A helical minibinder against a CtsR family regulator

The surface covered by the binder was formed mainly by two helical stretches of the target and a short loop, with nonpolar side chains lying among charged and polar ones. The target was a CtsR family transcriptional regulator from a Clostridiaceae bacterium, and the binder was an 84-residue miniprotein that met it with two helices. All structures here were computed, and every statement about binding is a prediction drawn from a modeled interface, not a measurement.

Target sequence: MSKISDSIEAILKQMLDENEGIAEFTRNELAEKMNCVPSQITYVLQTRFTNGMGYLKESRRGGGGSITIRRVEFSSPKQQLAQQIKSIPKSLSQQKAYLILDNLSEQDVIDESISKTVKSAVSHQALHKVPNMIVDQVRSDIFVNILLALYQQRNERGNK

Starting binder: SSEEEKLKKEKEEMKKKFKELKKEAEKAVKKVRAEGGDQEKLNELFEILDQADKVLDEIDEVESVESVIEAYKELMERLNKLIQ

Predicted complex (target, then binder):
């Protein structure tokens, strides 16, 4: 599951890299290539290729549907962080939080040490006393507060 | 010179005002998210933050604070409209 999702992500990123930030495919073709079901492609697109991570997706309706992914070029890490903050949903799972932090670290928006620290702070373990009904909402609020603090600190130190 | 010291103090006062403006904008981001996350309001708040940062980046190089004061007033007006 995580292994298959990682492989799908890697292939899509390779396609983006090879085609100047544009990847075009159908779910059926990619699922066949990756030996998985089309819903697993959809899952990866929804969790790892989000607008907050800098991806624009378009799809055509019809059997199997063509999908185009475009990678947005941010003018600065601060702009990328602002976009991410604006797109964080009111309910945020640990898995989605970790994927966001991994993307920010891979893009050099945050250091890997900061990524690991924030993961620990918003983990299920950190929130074990929070009722399940609200834990993802609490995680989202904490996550946004931390990212806003990082956003403010980045500018005070300068981008250079 | 006495004029250079006066300008330096004026710049430091304006830096403080812009830093407080940024704190108020951050509070407004949290409030807008709590109220439903209106994306147009969030976009404007981050524009206000970005413009405040650009002023702070350039303020040491100005020869007078007149334009800095006008920028502050404009950004505060925009911020106040969003939180009403």
């Amino acid at each position: 599951m995580s292994k298959i999702s990682d492989s799908i992500e890697a292939i899509l990123k390779q396609m983006l890299d090879e085609n100047e930030g544009i990847a075009e495919f159908t779910r059926n073709e990619l699922a066949e290539k990756m030996n998985c079901v089309p819903s697993q492609i959809t899952y990866v697109l929804q969790t790892r290729f989000t607008n907050g991570m800098g991806y624009l997706k378009e799809s055509r309706r019809g059997g199997g549907g063509s999908i185009t992914i475009r990678r947005v070029e941010f003018s600065s890490p601060k702009q990328q962080l602002a976009q991410q903050i604006k797109s964080i949903p009111k309910s945020l799972s640990q898995q989605k939080a970790y994927l966001i932090l991994d993307n920010l670290s891979e893009q050099d928006v945050i250091d890997e040490s900061i990524s690991k620290t924030v993961k620990s702070a918003v983990s299920h373990q950190a929130l074990h006393k929070v009722p399940n009904m609200i834990v993802d909402q609490v995680r989202s609020d904490i996550f946004v507060n931390i990212l806003l603090a990082l956003y403010q600190q980045r500018n005070e130190r300068g981008n250079k | 010179s006495s004029e250079e010291e006066k300008l330096k103090k004026e710049k430091e006062e304006m830096k403080k005002k812009f830093k407080e403006l940024k704190k108020e904008a951050e509070k407004a981001v949290k409030k807008v998210r709590a109220e439903g996350g209106d994306q147009e309001k969030l976009n404007e708040l981050f524009e206000i933050l970005d413009q405040a940062d650009k002023v702070l980046d350039e303020i040491d190089e100005v020869e007078s604070v007149e334009s800095v004061i006008e920028a502050y007033k404009e950004l505060m007006e925009r911020l106040n409209k969003l939180i009403q």

At the outset, binder helix 1 ran past target L148 and Q152, with its R33 reaching I88, S140, D141 and V144. Helix 2 set F46 among target A82, I85, K86, L148 and Y151, flanked by polar contacts to K86 and K78. Each candidate was made from the best design so far, called the current lead, and compared with it.

Variant E26I behaved in the model as an improved binder. The glutamate on helix 1 had rested against target L148, and isoleucine touched both L148 and Q152. A branched hydrocarbon probably suited the leucine better than a carboxylate did, enough to outweigh the loss of hydrogen bonds from binder K22 to Q152. This candidate became the current lead.

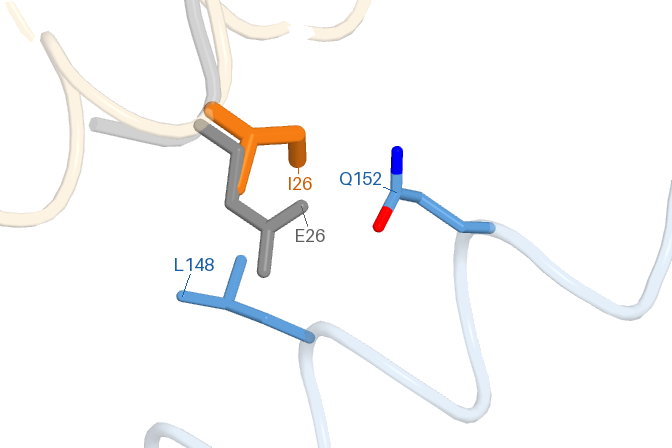
E26I beside target L148 and Q152, with the old side chain in gray, the new one in orange and target residues in blue. Each close-up shows one of several predicted models, with close polar atoms joined by dashes; only those that persist from model to model count as bonds in the text.

With the change I26R, the complex was predicted to form far less readily. Arginine touched target Q152 and hydrogen-bonded to it but left L148, suggesting that a polar bond was a poor exchange for covering the leucine.

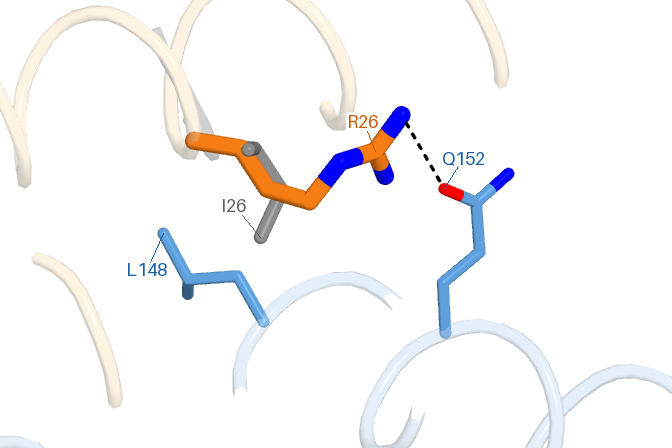
I26R with target L148 and Q152.

With I26T included, the binder was expected to underperform the current lead. Threonine kept contact with target L148 and hydrogen-bonded to Q152, while binder D53 lost its hydrogen bond to N155. Threonine branches like isoleucine but offers less nonpolar surface, which may explain the decline. I26 stayed.

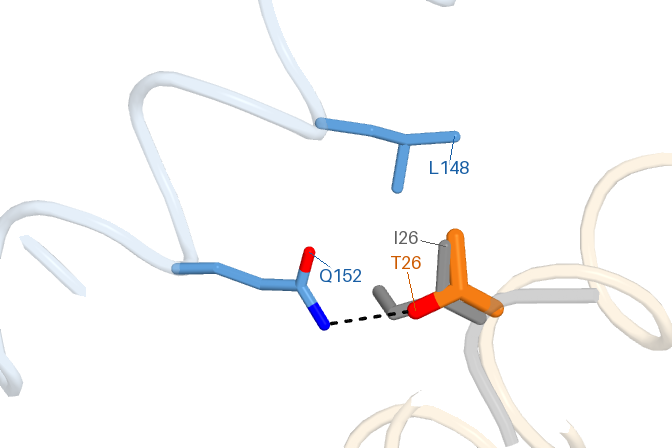
I26T with target L148 and Q152.

The variant combining K22R, F46V and D57N probably bound the target far worse, by prediction. The model could not place it reliably. Binder K22 and D57 had only skimmed the target, so shrinking the well-surrounded F46 was the likeliest cause, although it was not tested alone.

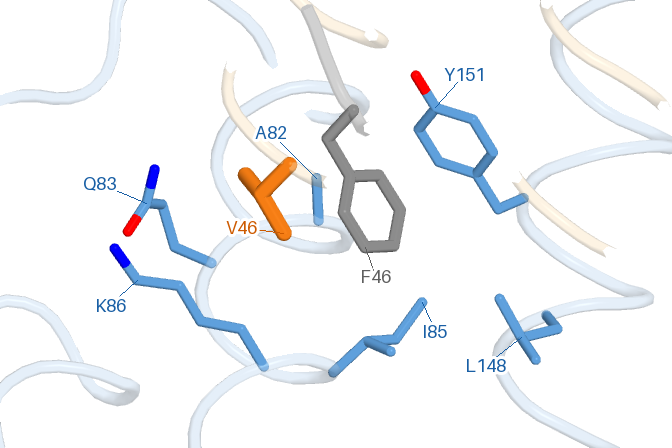
F46V with target A82, Q83, I85, K86, L148 and Y151.

Against the current lead, the candidate with L42Q, D53N and D57L lost heavily on predicted affinity. On helix 2, Q42 still lay against target K86, and L57 only grazed R157. Neutral N53 gave up the aspartate's salt bridge to K78 and its contacts with N155, a plausible cost that could not be separated from the other changes.

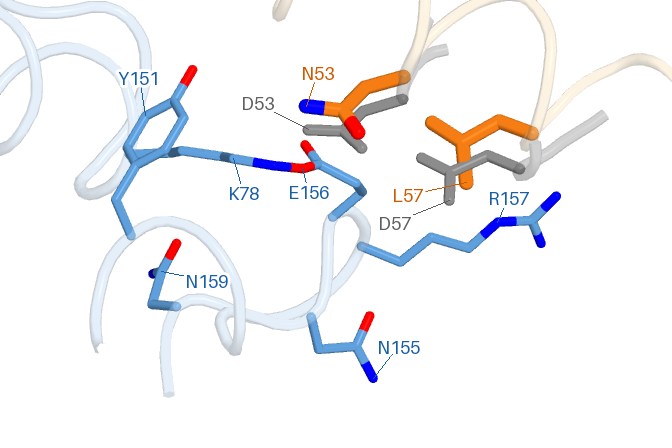
D53N and D57L near target K78, Y151, N155, E156, R157 and N159.

With K30L, R33H and D57N in place, the modeled binder engaged the target better than the current lead did. On helix 1, L30 added target V144 and N145 to the lysine's contact with L148. H33 lost the arginine's hydrogen bond to the I88 backbone but lay against I88 and V144 and still bonded to S140. N57 made no lasting contact. Broader nonpolar contact may have helped, though no change could be credited individually. All three were carried forward.

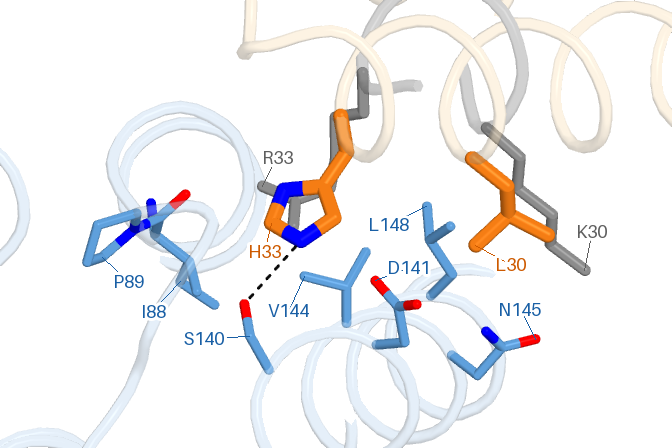
R33H and K30L among target I88, P89, S140, D141, V144, N145 and L148.

The variant with H33V, F46R and D50Q behaved in the calculation as a severely compromised binder. No dependable arrangement of the complex emerged. Valine could not have kept the histidine's hydrogen bond to target S140, and arginine brought a charge to a largely nonpolar site beside target K86. Either might have been responsible, whereas binder D50 had hardly reached K78.

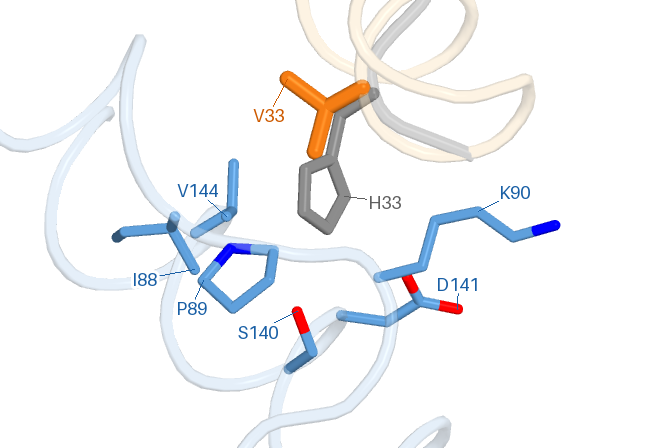
H33V laid onto the earlier design's pose, with target I88, P89, K90, S140, D141 and V144.

After the change N43L, the complex was expected to form less readily. The asparagine on helix 2 had hydrogen-bonded to target K86, and leucine, which has no side-chain acceptor, merely brushed it. The lost bond was the simplest explanation, and N43 was retained.

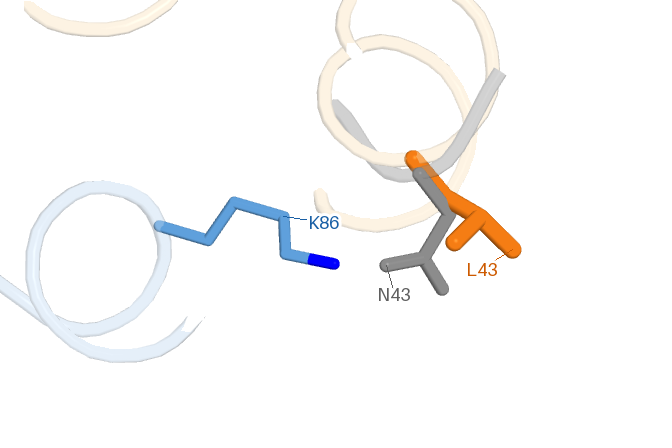
N43L beside target K86.

Carrying K22L, H33L and N43E, the binder was predicted to fall far short of the current lead. L22 remained peripheral, L33 lost the bond to target S140 and only grazed V144, and E43 scarcely met K86 despite its complementary charge. Binder F46 also slipped off L148. The loss of hydrogen bonds on both helices may have loosened the fit.

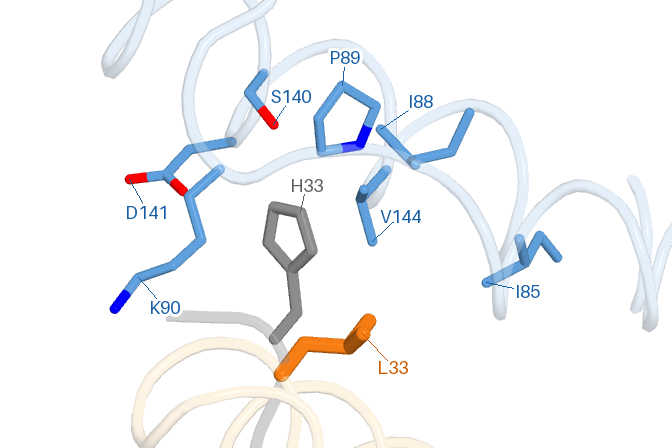
H33L with target I85, I88, P89, K90, S140, D141 and V144.

The candidate with L42I, N43M and L49H probably bound far worse, according to the model. I42 and M43 both leaned on target K86, H49 reached Y151 and N155, and binder D50 gained a hydrogen bond to Y151. However, the bonds from binder positions 39 and 43 to K86 disappeared, as did the F46 contact with K86 and the D53 salt bridge to K78. The new contacts apparently could not compensate for this disruption around the two lysines.

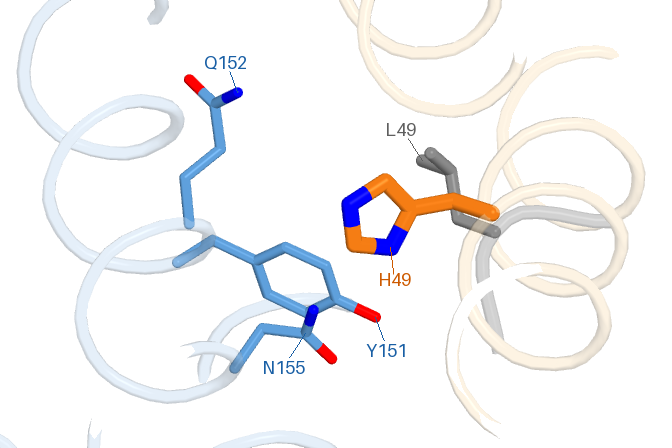
L49H with target Y151, Q152 and N155.

Set against the current lead, the variant with I26V, F46Y and L49Y lost badly on computed affinity. Its position on the target was too uncertain for contacts to be read. Valine trimmed the side chain facing target L148, and the tyrosines added bulk and hydroxyl groups near Y151, but the cause remained unresolved.

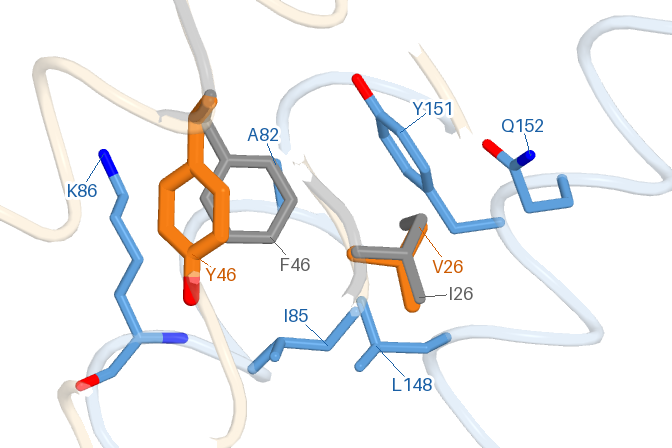
F46Y and I26V laid onto the earlier design's pose, with target A82, I85, K86, L148, Y151 and Q152.

With F46M in place, the target was predicted to be engaged about as well as by the current lead. Methionine kept the contacts with target A82, I85, K86 and Y151, missing only L148. A large, flexible nonpolar side chain could apparently stand in for the ring. With no clear gain, F46 stayed.

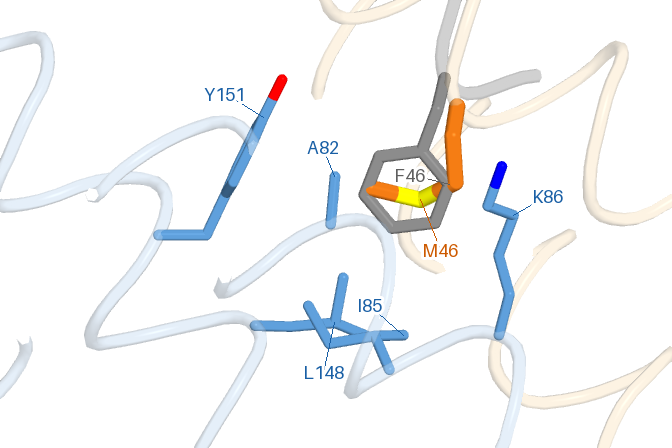
F46M among target A82, I85, K86, L148 and Y151.

Variant F46G behaved in the model as a greatly weakened binder and could not be positioned with confidence. Glycine removed the side chain that had bridged both target helices, and it may also have destabilized binder helix 2.

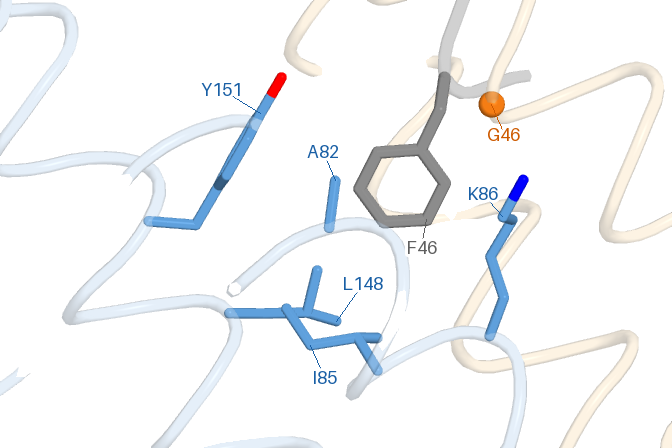
F46G with target A82, I85, K86, L148 and Y151.

With the change F46N, the complex was predicted to form much less readily, and no trustworthy structure was obtained. Asparagine is short and polar, a poor match for target I85 and L148. Taken with the methionine and glycine results, this pointed to a need for nonpolar bulk at binder position 46.

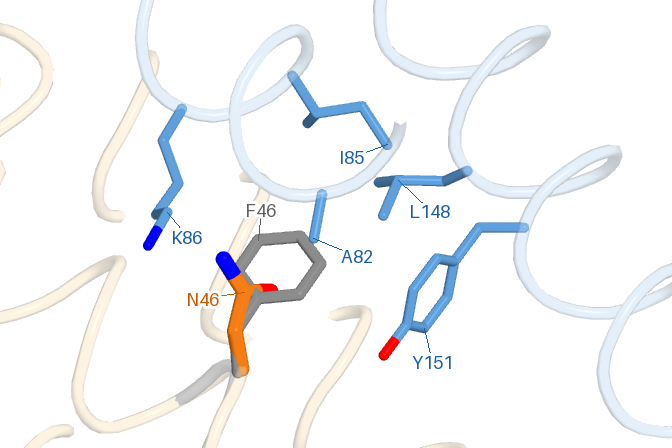
F46N laid onto the earlier design's pose, with target A82, I85, K86, L148 and Y151.

With L30K, A34R and L49F included, the binder was expected to outbind the current lead. The restored K30 touched target N145 and L148 but not V144. R34 reached the acidic D141, though without a salt bridge, where alanine had only skimmed K90. F49 spread over Y151, Q152 and N155, whereas leucine had just brushed Y151. Binder H33 traded its I88 contact for closer contact with S140 and a hydrogen bond to the P89 backbone, and binder D50 bonded to Y151. The larger side chains plausibly extended the interface at both ends, although their shares were unknown. This candidate became the current lead.

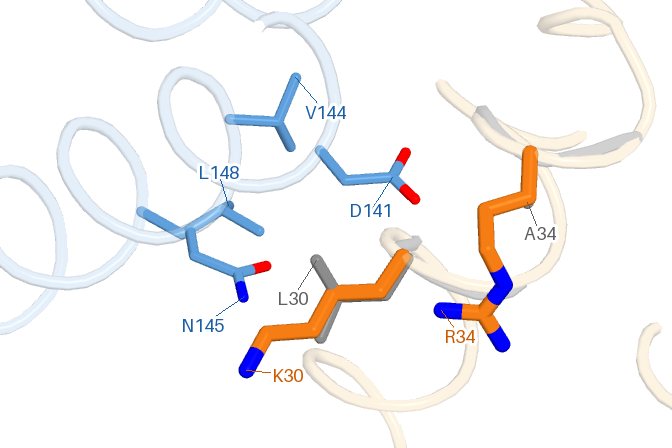
L30K and A34R with target D141, V144, N145 and L148.

That design was the best overall. It differed from the start by E26I, R33H, A34R, L49F and D57N, had a confidently modeled interface, and was predicted to bind far better.

Final binder: SSEEEKLKKEKEEMKKKFKELKKEAIKAVKKVHREGGDQEKLNELFEIFDQADKVLNEIDEVESVESVIEAYKELMERLNKLIQ

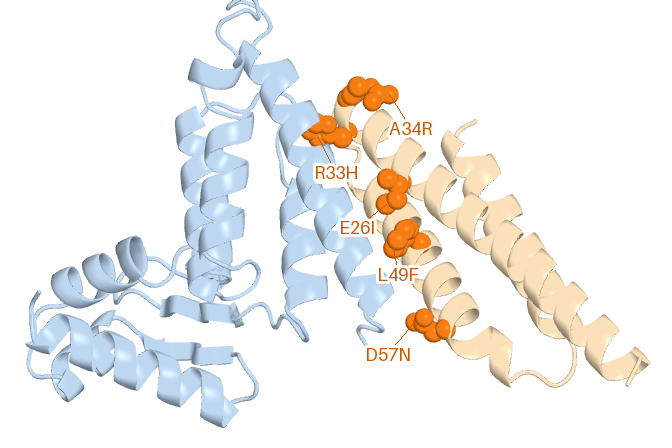
The whole final complex, with the target in pale blue, the binder in pale orange and the side chains that differ from the start as orange spheres.

The predictions favored a nonpolar center, with phenylalanine or methionine at binder position 46 against target A82, I85, K86 and Y151, and isoleucine at 26 beside V29 to cover target L148. Around it they favored hydrogen-bonding partners for target K86, supplied by binder Q39 and N43, and an acid near target K78, a role that had passed from binder D53 to D50 in the final design. H33 by target S140, R34 by D141 and F49 over Y151 were supported only in combination with other changes, and binder position 30 accepted lysine or leucine. The predictions argued against small or polar side chains at binder position 46, charged or polar ones at 26, and replacing the hydrogen bond at 43 with nonpolar contact.